User: The target is a DUF3883 domain-containing protein, and the binder is a nanobody, numbered sequentially along its chain.

Target: SENESNFGFPDYETRKKIEDAAVAYVRQHYQGLGYRVDSKETQNVGYDLEVADSSTGEIVGRVEVKGTSQQVPAFYITRNERSSAQVLDAWKLAIVTNAIDEPTMQILSADEMEAAFEFTEIAWRCLPR

Starting binder: DVQLQESGGGSVQAGGSLTLSCTASGLSSNSARMGWYRQAPGKERELIATIDKLGLTDYKDSVQGRFIITRDNTGDNTKSTVTLQMNRLKPEDTAVYYCNTWDPKTKEHTWGQGTRVTVSS

A model of the two together, with the target as the first chain:
Amino acid sequence: SENESNFGFPDYETRKKIEDAAVAYVRQHYQGLGYRVDSKETQNVGYDLEVADSSTGEIVGRVEVKGTSQQVPAFYITRNERSSAQVLDAWKLAIVTNAIDEPTMQILSADEMEAAFEFTEIAWRCLPR
Amino acid sequence: DVQLQESGGGSVQAGGSLTLSCTASGLSSNSARMGWYRQAPGKERELIATIDKLGLTDYKDSVQGRFIITRDNTGDNTKSTVTLQMNRLKPEDTAVYYCNTWDPKTKEHTWGQGTRVTVSS
Repeated sequence: SENESNFGFPDYETRKKIEDAAVAYVRQHYQGLGYRVDSKETQNVGYDLEVADSSTGEIVGRVEVKGTSQQVPAFYITRNERSSAQVLDAWKLAIVTNAIDEPTMQILSADEMEAAFEFTEIAWRCLPR
Repeated sequence: DVQLQESGGGSVQAGGSLTLSCTASGLSSNSARMGWYRQAPGKERELIATIDKLGLTDYKDSVQGRFIITRDNTGDNTKSTVTLQMNRLKPEDTAVYYCNTWDPKTKEHTWGQGTRVTVSS
């Protein structure tokens, strides 16, 4: 990608720090509002955080977190993540900008994400003649 | 100290609209979240809409696009009014609606007494 050194391990460590800061920010946001928050990052379930209402126990958010150190809320999303957004109940996108410094955040439903952003594919579309 | 008073409930035919209001008093300056829950007969209470002190909203999928929550924080940090505009109401929306607030300092929920909404076909 244009903003990354691509797959180099030094860039991986930097990207991981940004991602971890973004996840921590989103977790603290929900915890500050009285939700219970569980990490799902290591469980291959297609989102990062599970948010439950503390009074009822109901899952109210299955949150995919996208972080950037920049002010512009641009992000990369995989086809699987975008598809999961359409089928998972209570799916949300949390975009954290300025993640390392003074973070700010947007939280969008799947429909809001599709409406607010232009999606540019980075792969070839191969059609038969 | 926190007191919540709901109003605006009543009966309406399917497809109609109602506006619920919740006036809160005795809030700490740090109240982080207000919202609406509802409980239909024989069902568990469910969270349907929230709004934080910065105006960030969230909705249960079943009401997304039909219900609109707004919050008016006057200059007095101890008071706030939260409104739930309910459009295109369905019989499934029949329930007692409860206003709720959560205070991050006390880590406690406060509940209103509830207001009944009946939607007939």

Model: Every structure and outcome here is a computed prediction, not an experimental result.

User: The binder's Trp102, in CDR3, rests on target Gly32, Leu33 and Gly34. Could isoleucine in its place boost binding?

Model: No, it is predicted to reduce binding sharply, so the starting design remains the reference. The variant has no reliable pose, perhaps because isoleucine cannot cover this glycine-rich patch as a flat ring does.

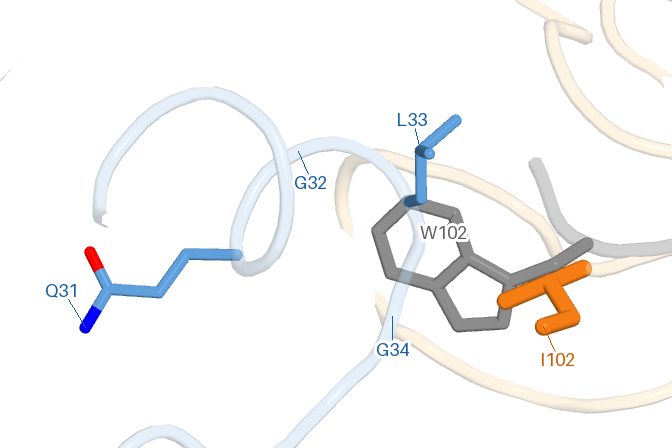
Isoleucine in place of Trp102 is overlaid on the earlier pose near target Gly32, Leu33 and Gly34, with the old side chain gray, the new orange and the target blue. These views use one predicted model apiece and draw its polar contacts as dashes; the discussion ignores those that don't recur across predictions.

User: Does a variant with valine in place of Ala32 and isoleucine in place of Leu56 keep, gain or lose binding? Ala32, in CDR1, grazes target Gly32 and Leu33; Leu56, in CDR2, grazes target His29.

Model: It is expected to lose some binding. Neither new residue makes a steady contact, and their effects cannot be separated here.

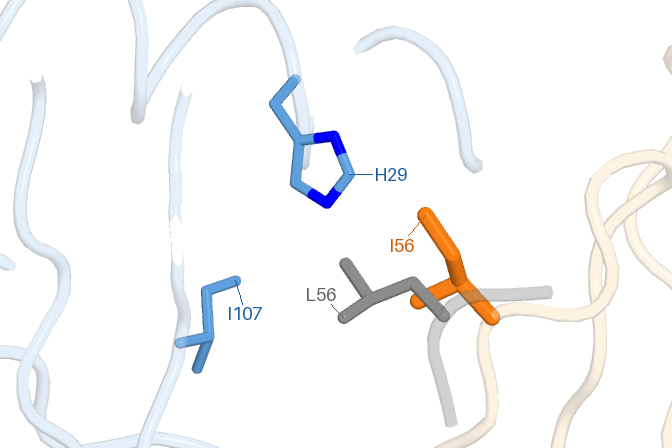
Isoleucine in place of Leu56 appears with target His29 and Ile107.

User: Is serine in place of Thr50, a CDR2 residue brushing target Tyr35, an upgrade or a downgrade?

Model: A predicted downgrade, with no dependable pose. Threonine's methyl group may help hold its hydroxyl or nearby side chains in position.

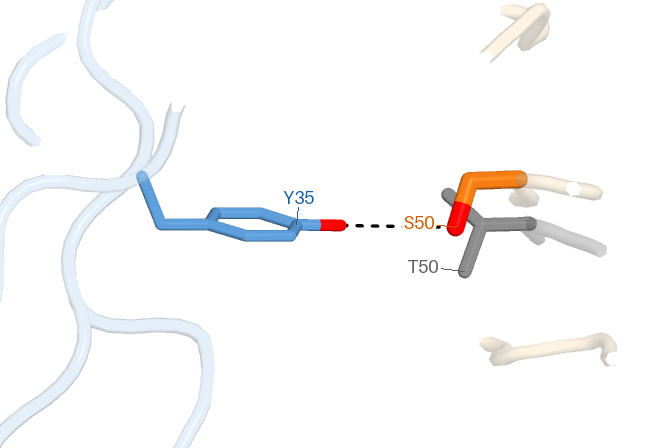
Serine in place of Thr50 appears with target Tyr35.

User: What's the outcome of isoleucine in place of Leu56 plus asparagine in place of His109? Leu56 grazes target His29; His109, in CDR3, hydrogen-bonds to target Ser54 and lies against Ser55.

Model: A predicted improvement, and this variant becomes the reference. Ile56 has no steady contact, Asn109 only skims target Ser55, and binder Arg33 loses its salt bridge to target Asp53. These contacts do not explain the gain.

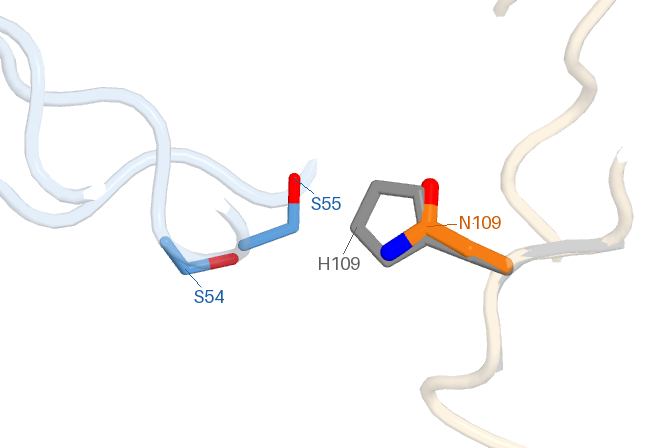
Asparagine in place of His109 is shown with target Ser54 and Ser55.

User: Binder Ala32 now lacks any steady target contact. Does valine in its place, alone, make a stronger binder than the reference?

Model: No, a much weaker one by prediction, without a reliable pose. A branched side chain may crowd CDR1 or change its shape.

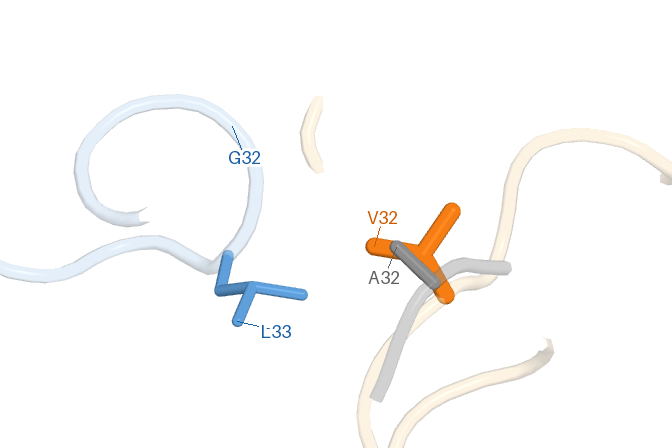
Valine in place of Ala32 is shown with target Gly32 and Leu33.

User: Would you estimate that serine in place of Trp102, which currently covers target Leu33 and Gly34, strengthens, weakens or preserves binding?

Model: It greatly weakens it, by this estimate. No convincing pose emerges, plausibly because serine offers almost none of the ring's packing surface.

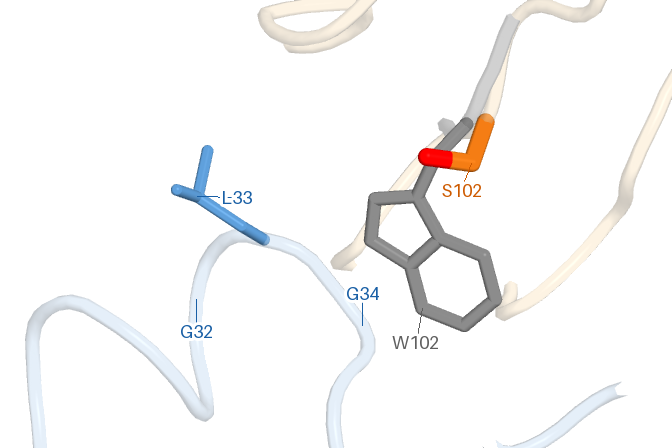
Serine in place of Trp102 is overlaid on the earlier pose near target Gly32, Leu33 and Gly34.

User: Asp58, in CDR2, forms a salt bridge with target Lys92. Could lysine in its place boost binding?

Model: No, predicted binding falls steeply, and the pose becomes uncertain. The mutation puts a positive charge near target Lys92, so repulsion is a likely cause.

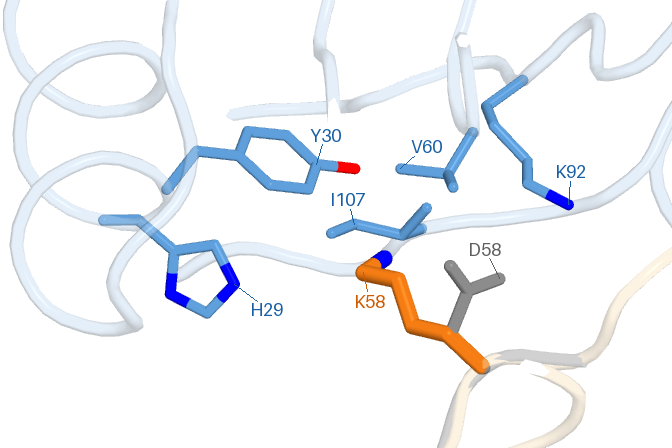
Lysine in place of Asp58 is overlaid on the earlier pose near target Tyr30, Val60 and Lys92.

User: With serine in place of Asp52, a CDR2 residue lightly touching target His29 and Leu33, is binding kept, gained or lost?

Model: A large loss is expected, with no trustworthy pose. Such light contacts hardly explain it, though the carboxylate may help organize the loop or engage target His29.

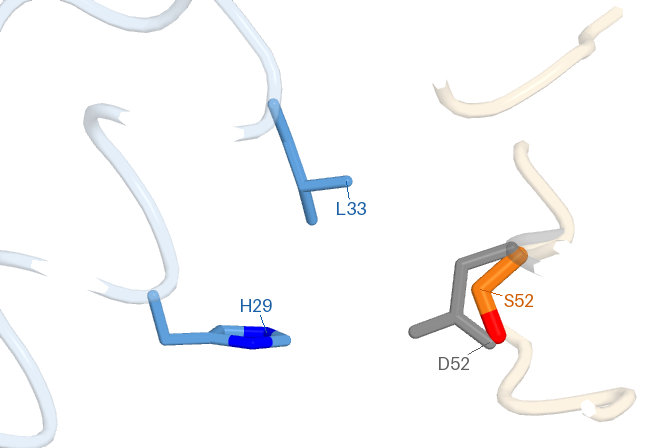
Serine in place of Asp52 is overlaid on the earlier pose near target His29 and Leu33.

User: Is leucine in place of Asp58, the salt-bridge partner of target Lys92, an upgrade or a downgrade?

Model: A large predicted upgrade, making this the reference. Leu58 nestles against target Tyr30 and Val60. Binder Arg33 regains its bridge to target Asp53, binder Leu47 reaches target Val60, and binder Thr50 replaces Arg33 in hydrogen-bonding to target Tyr35. Binder Trp111 leaves target Ser55. Covering the hydrophobic patch apparently outweighs the old charge pair.

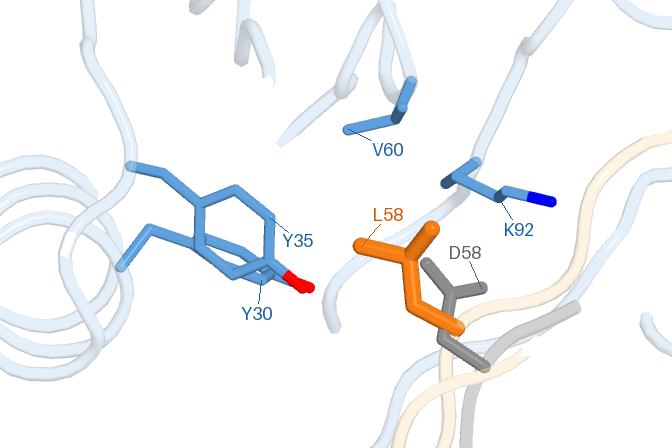
Leucine in place of Asp58 appears with target Tyr30, Tyr35, Val60 and Lys92.

User: What's the outcome of tryptophan in place of Leu58, which sits against target Tyr30 and Val60?

Model: A large reduction in predicted binding. Trp58 touches target Val60 and hydrogen-bonds to its backbone but misses Tyr30, while binder Leu47 loses its contacts with target Glu58 and Val60. The ring is probably too bulky to fit without disturbing its neighbours.

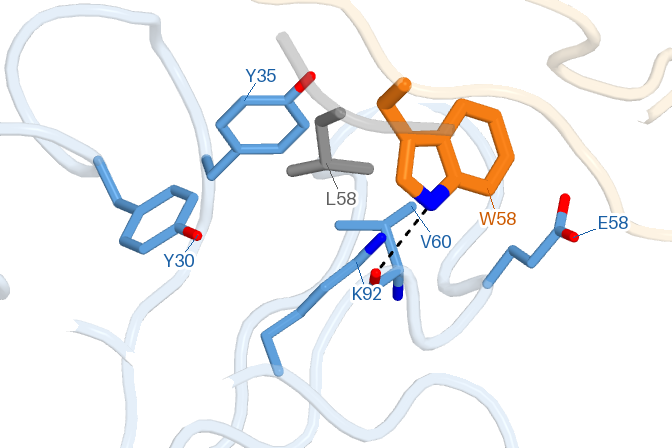
Tryptophan in place of Leu58 appears with target Tyr30, Glu58 and Val60.

User: In the reference, binder Ile56 now leans on target Met105 and Ile107. Does phenylalanine in its place make a stronger binder?

Model: No, it is predicted to be weaker. Phe56 keeps both contacts and adds target His29, but binder Asp52 loses a hydrogen bond to that histidine, and binder Leu58 leaves target Tyr30. The larger ring seems to displace better interactions.

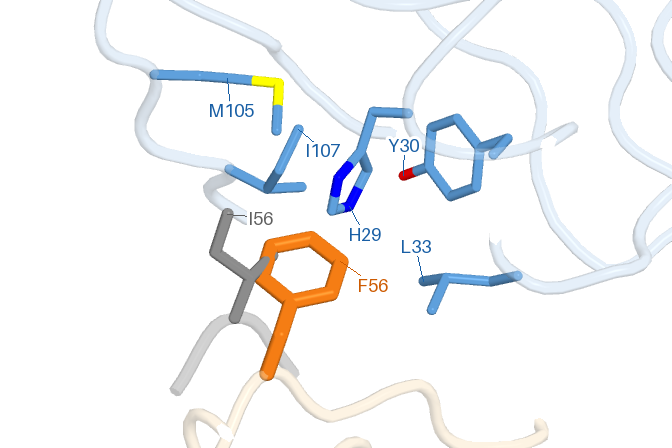
Phenylalanine in place of Ile56 is shown with target His29, Met105 and Ile107.

User: Does tyrosine in place of Trp102, with serine in place of Pro104, strengthen, weaken or preserve binding? Trp102 covers target Gly32, Leu33 and Gly34; Pro104, also in CDR3, grazes that Gly32.

Model: The pair roughly preserves it, by this estimate, and the reference stands. Tyr102 still covers target Leu33 and Gly34, and Ser104 grazes target Gly32. Another aromatic ring can apparently do much of tryptophan's job.

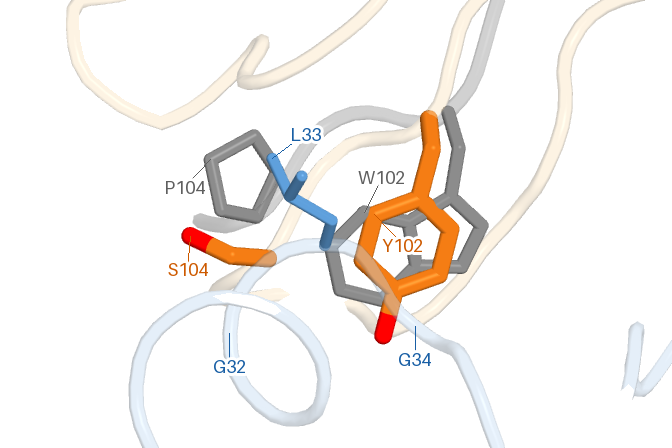
Tyrosine in place of Trp102 and serine in place of Pro104 appear with target Gly32, Leu33 and Gly34.

User: Could restoring leucine in place of Ile56, which contacts target Met105 and Ile107, boost binding?

Model: No, predicted binding stays about level, so Ile56 is retained. Leu56 meets target His29 and Met105, and either isomer seems to fit. This hints that Asn109 drove the earlier paired gain, although the surrounding design has since changed.

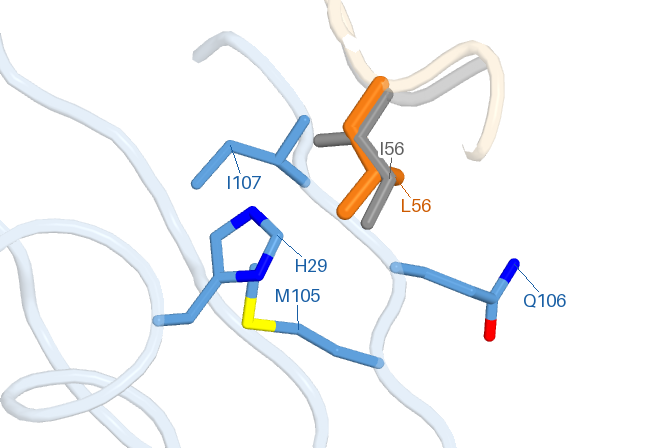
Leucine in place of Ile56 is shown with target His29, Met105 and Ile107.

User: Does isoleucine in place of Ser31, with threonine in place of Asp52, keep, gain or lose binding? Ser31, in CDR1, brushes target Leu33; Asp52 rests on that leucine and hydrogen-bonds to target His29.

Model: A heavy loss is expected. Ile31 has no steady contact, and Thr52 keeps the packing but not the hydrogen bond. Binder Ile56 also leaves target Met105 and Ile107. Losing aspartate is a plausible cause, given the serine variant, but Ile31 may contribute.

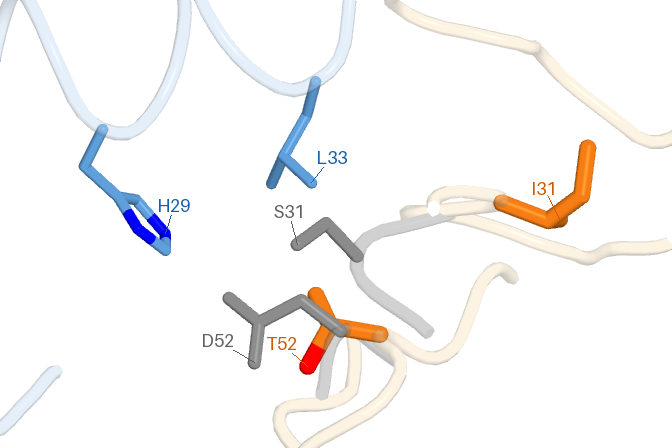
Threonine in place of Asp52 and isoleucine in place of Ser31 appear with target His29 and Leu33.

User: Is glutamate in place of Arg33, with phenylalanine in place of Leu58, an upgrade or a downgrade? Arg33, in CDR1, pairs with target Asp53, lies across target Leu33 and Tyr35, and hydrogen-bonds to that leucine's backbone. Leu58 contacts target Tyr30 and Val60.

Model: A severe predicted downgrade, with no reliable pose. Glutamate may repel target Asp53 and phenylalanine may crowd the hydrophobic patch, but neither mutation is isolated.

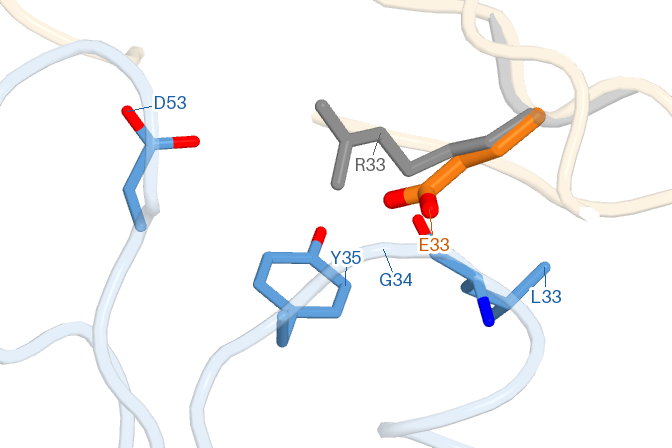
Glutamate in place of Arg33 is overlaid on the earlier pose near target Leu33, Tyr35 and Asp53.

User: What's the outcome of aspartate in place of Ile56, which lies against target Met105 and Ile107?

Model: A large reduction in modelled binding. Asp56 only skims target His29 and Ile107, and the hydrogen bonds from binder Asp52 and Tyr59 to target His29 and Lys92, respectively, disappear. A charge probably suits this nonpolar surface poorly.

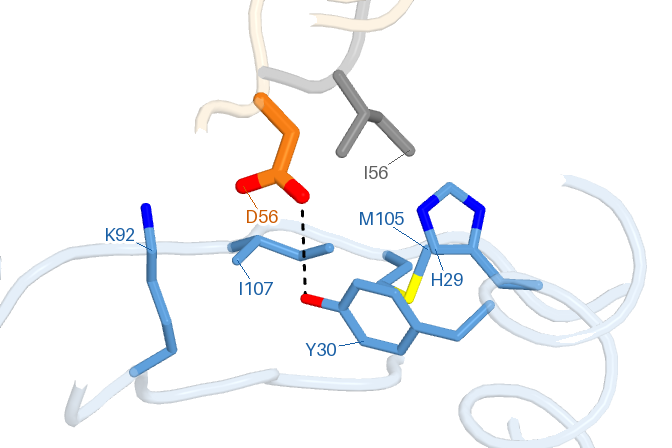
Aspartate in place of Ile56 is shown with target His29, Met105 and Ile107.

User: Does lysine in place of Thr57, with asparagine in place of Trp102, make a stronger binder? Thr57, in CDR2, brushes target Ile107; Trp102 covers target Gly32, Leu33 and Gly34.

Model: No, it is predicted to be far weaker. Lys57 still brushes target Ile107, while Asn102 scarcely reaches target Leu33 and Gly34. The other variants at 102 make the missing ring a likely cause, though lysine could share responsibility.

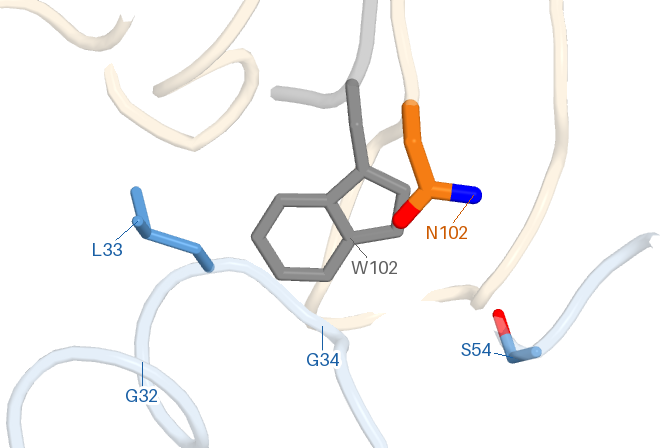
Asparagine in place of Trp102 appears with target Gly32, Leu33 and Gly34.

User: Which design is best overall?

Model: The one with isoleucine in place of Leu56, leucine in place of Asp58 and asparagine in place of His109. It is predicted to bind far better than the start, with a confidently modelled interface.

Final binder: DVQLQESGGGSVQAGGSLTLSCTASGLSSNSARMGWYRQAPGKERELIATIDKLGITLYKDSVQGRFIITRDNTGDNTKSTVTLQMNRLKPEDTAVYYCNTWDPKTKENTWGQGTRVTVSS

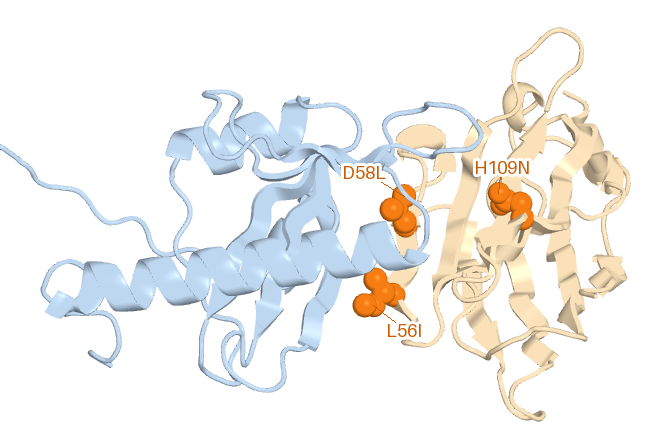
The whole complex shows the target in pale blue, the binder in pale orange and the side chains that differ from the start as orange spheres.

User: What does this target want from a binder?

Model: The predictions favor medium-sized aliphatic side chains in CDR2: leucine at 58 against target Tyr30 and Val60, and isoleucine or leucine at 56 by target Met105. In CDR3, they favor an aromatic ring at 102 over target Leu33 and Gly34 and, less certainly, asparagine at 109.

They also favor keeping binder Arg33, Thr50 and Asp52, which engage target Asp53, Tyr35 and His29, respectively. Framework residues, including Tyr37, Leu47, Lys60 and Asp61, extend the modelled interface, though no variant tests them.

On the binder, the predictions argue against charge or tryptophan at 58, aspartate or phenylalanine at 56, valine at 32, serine at 50 or 52, and losing the ring at 102.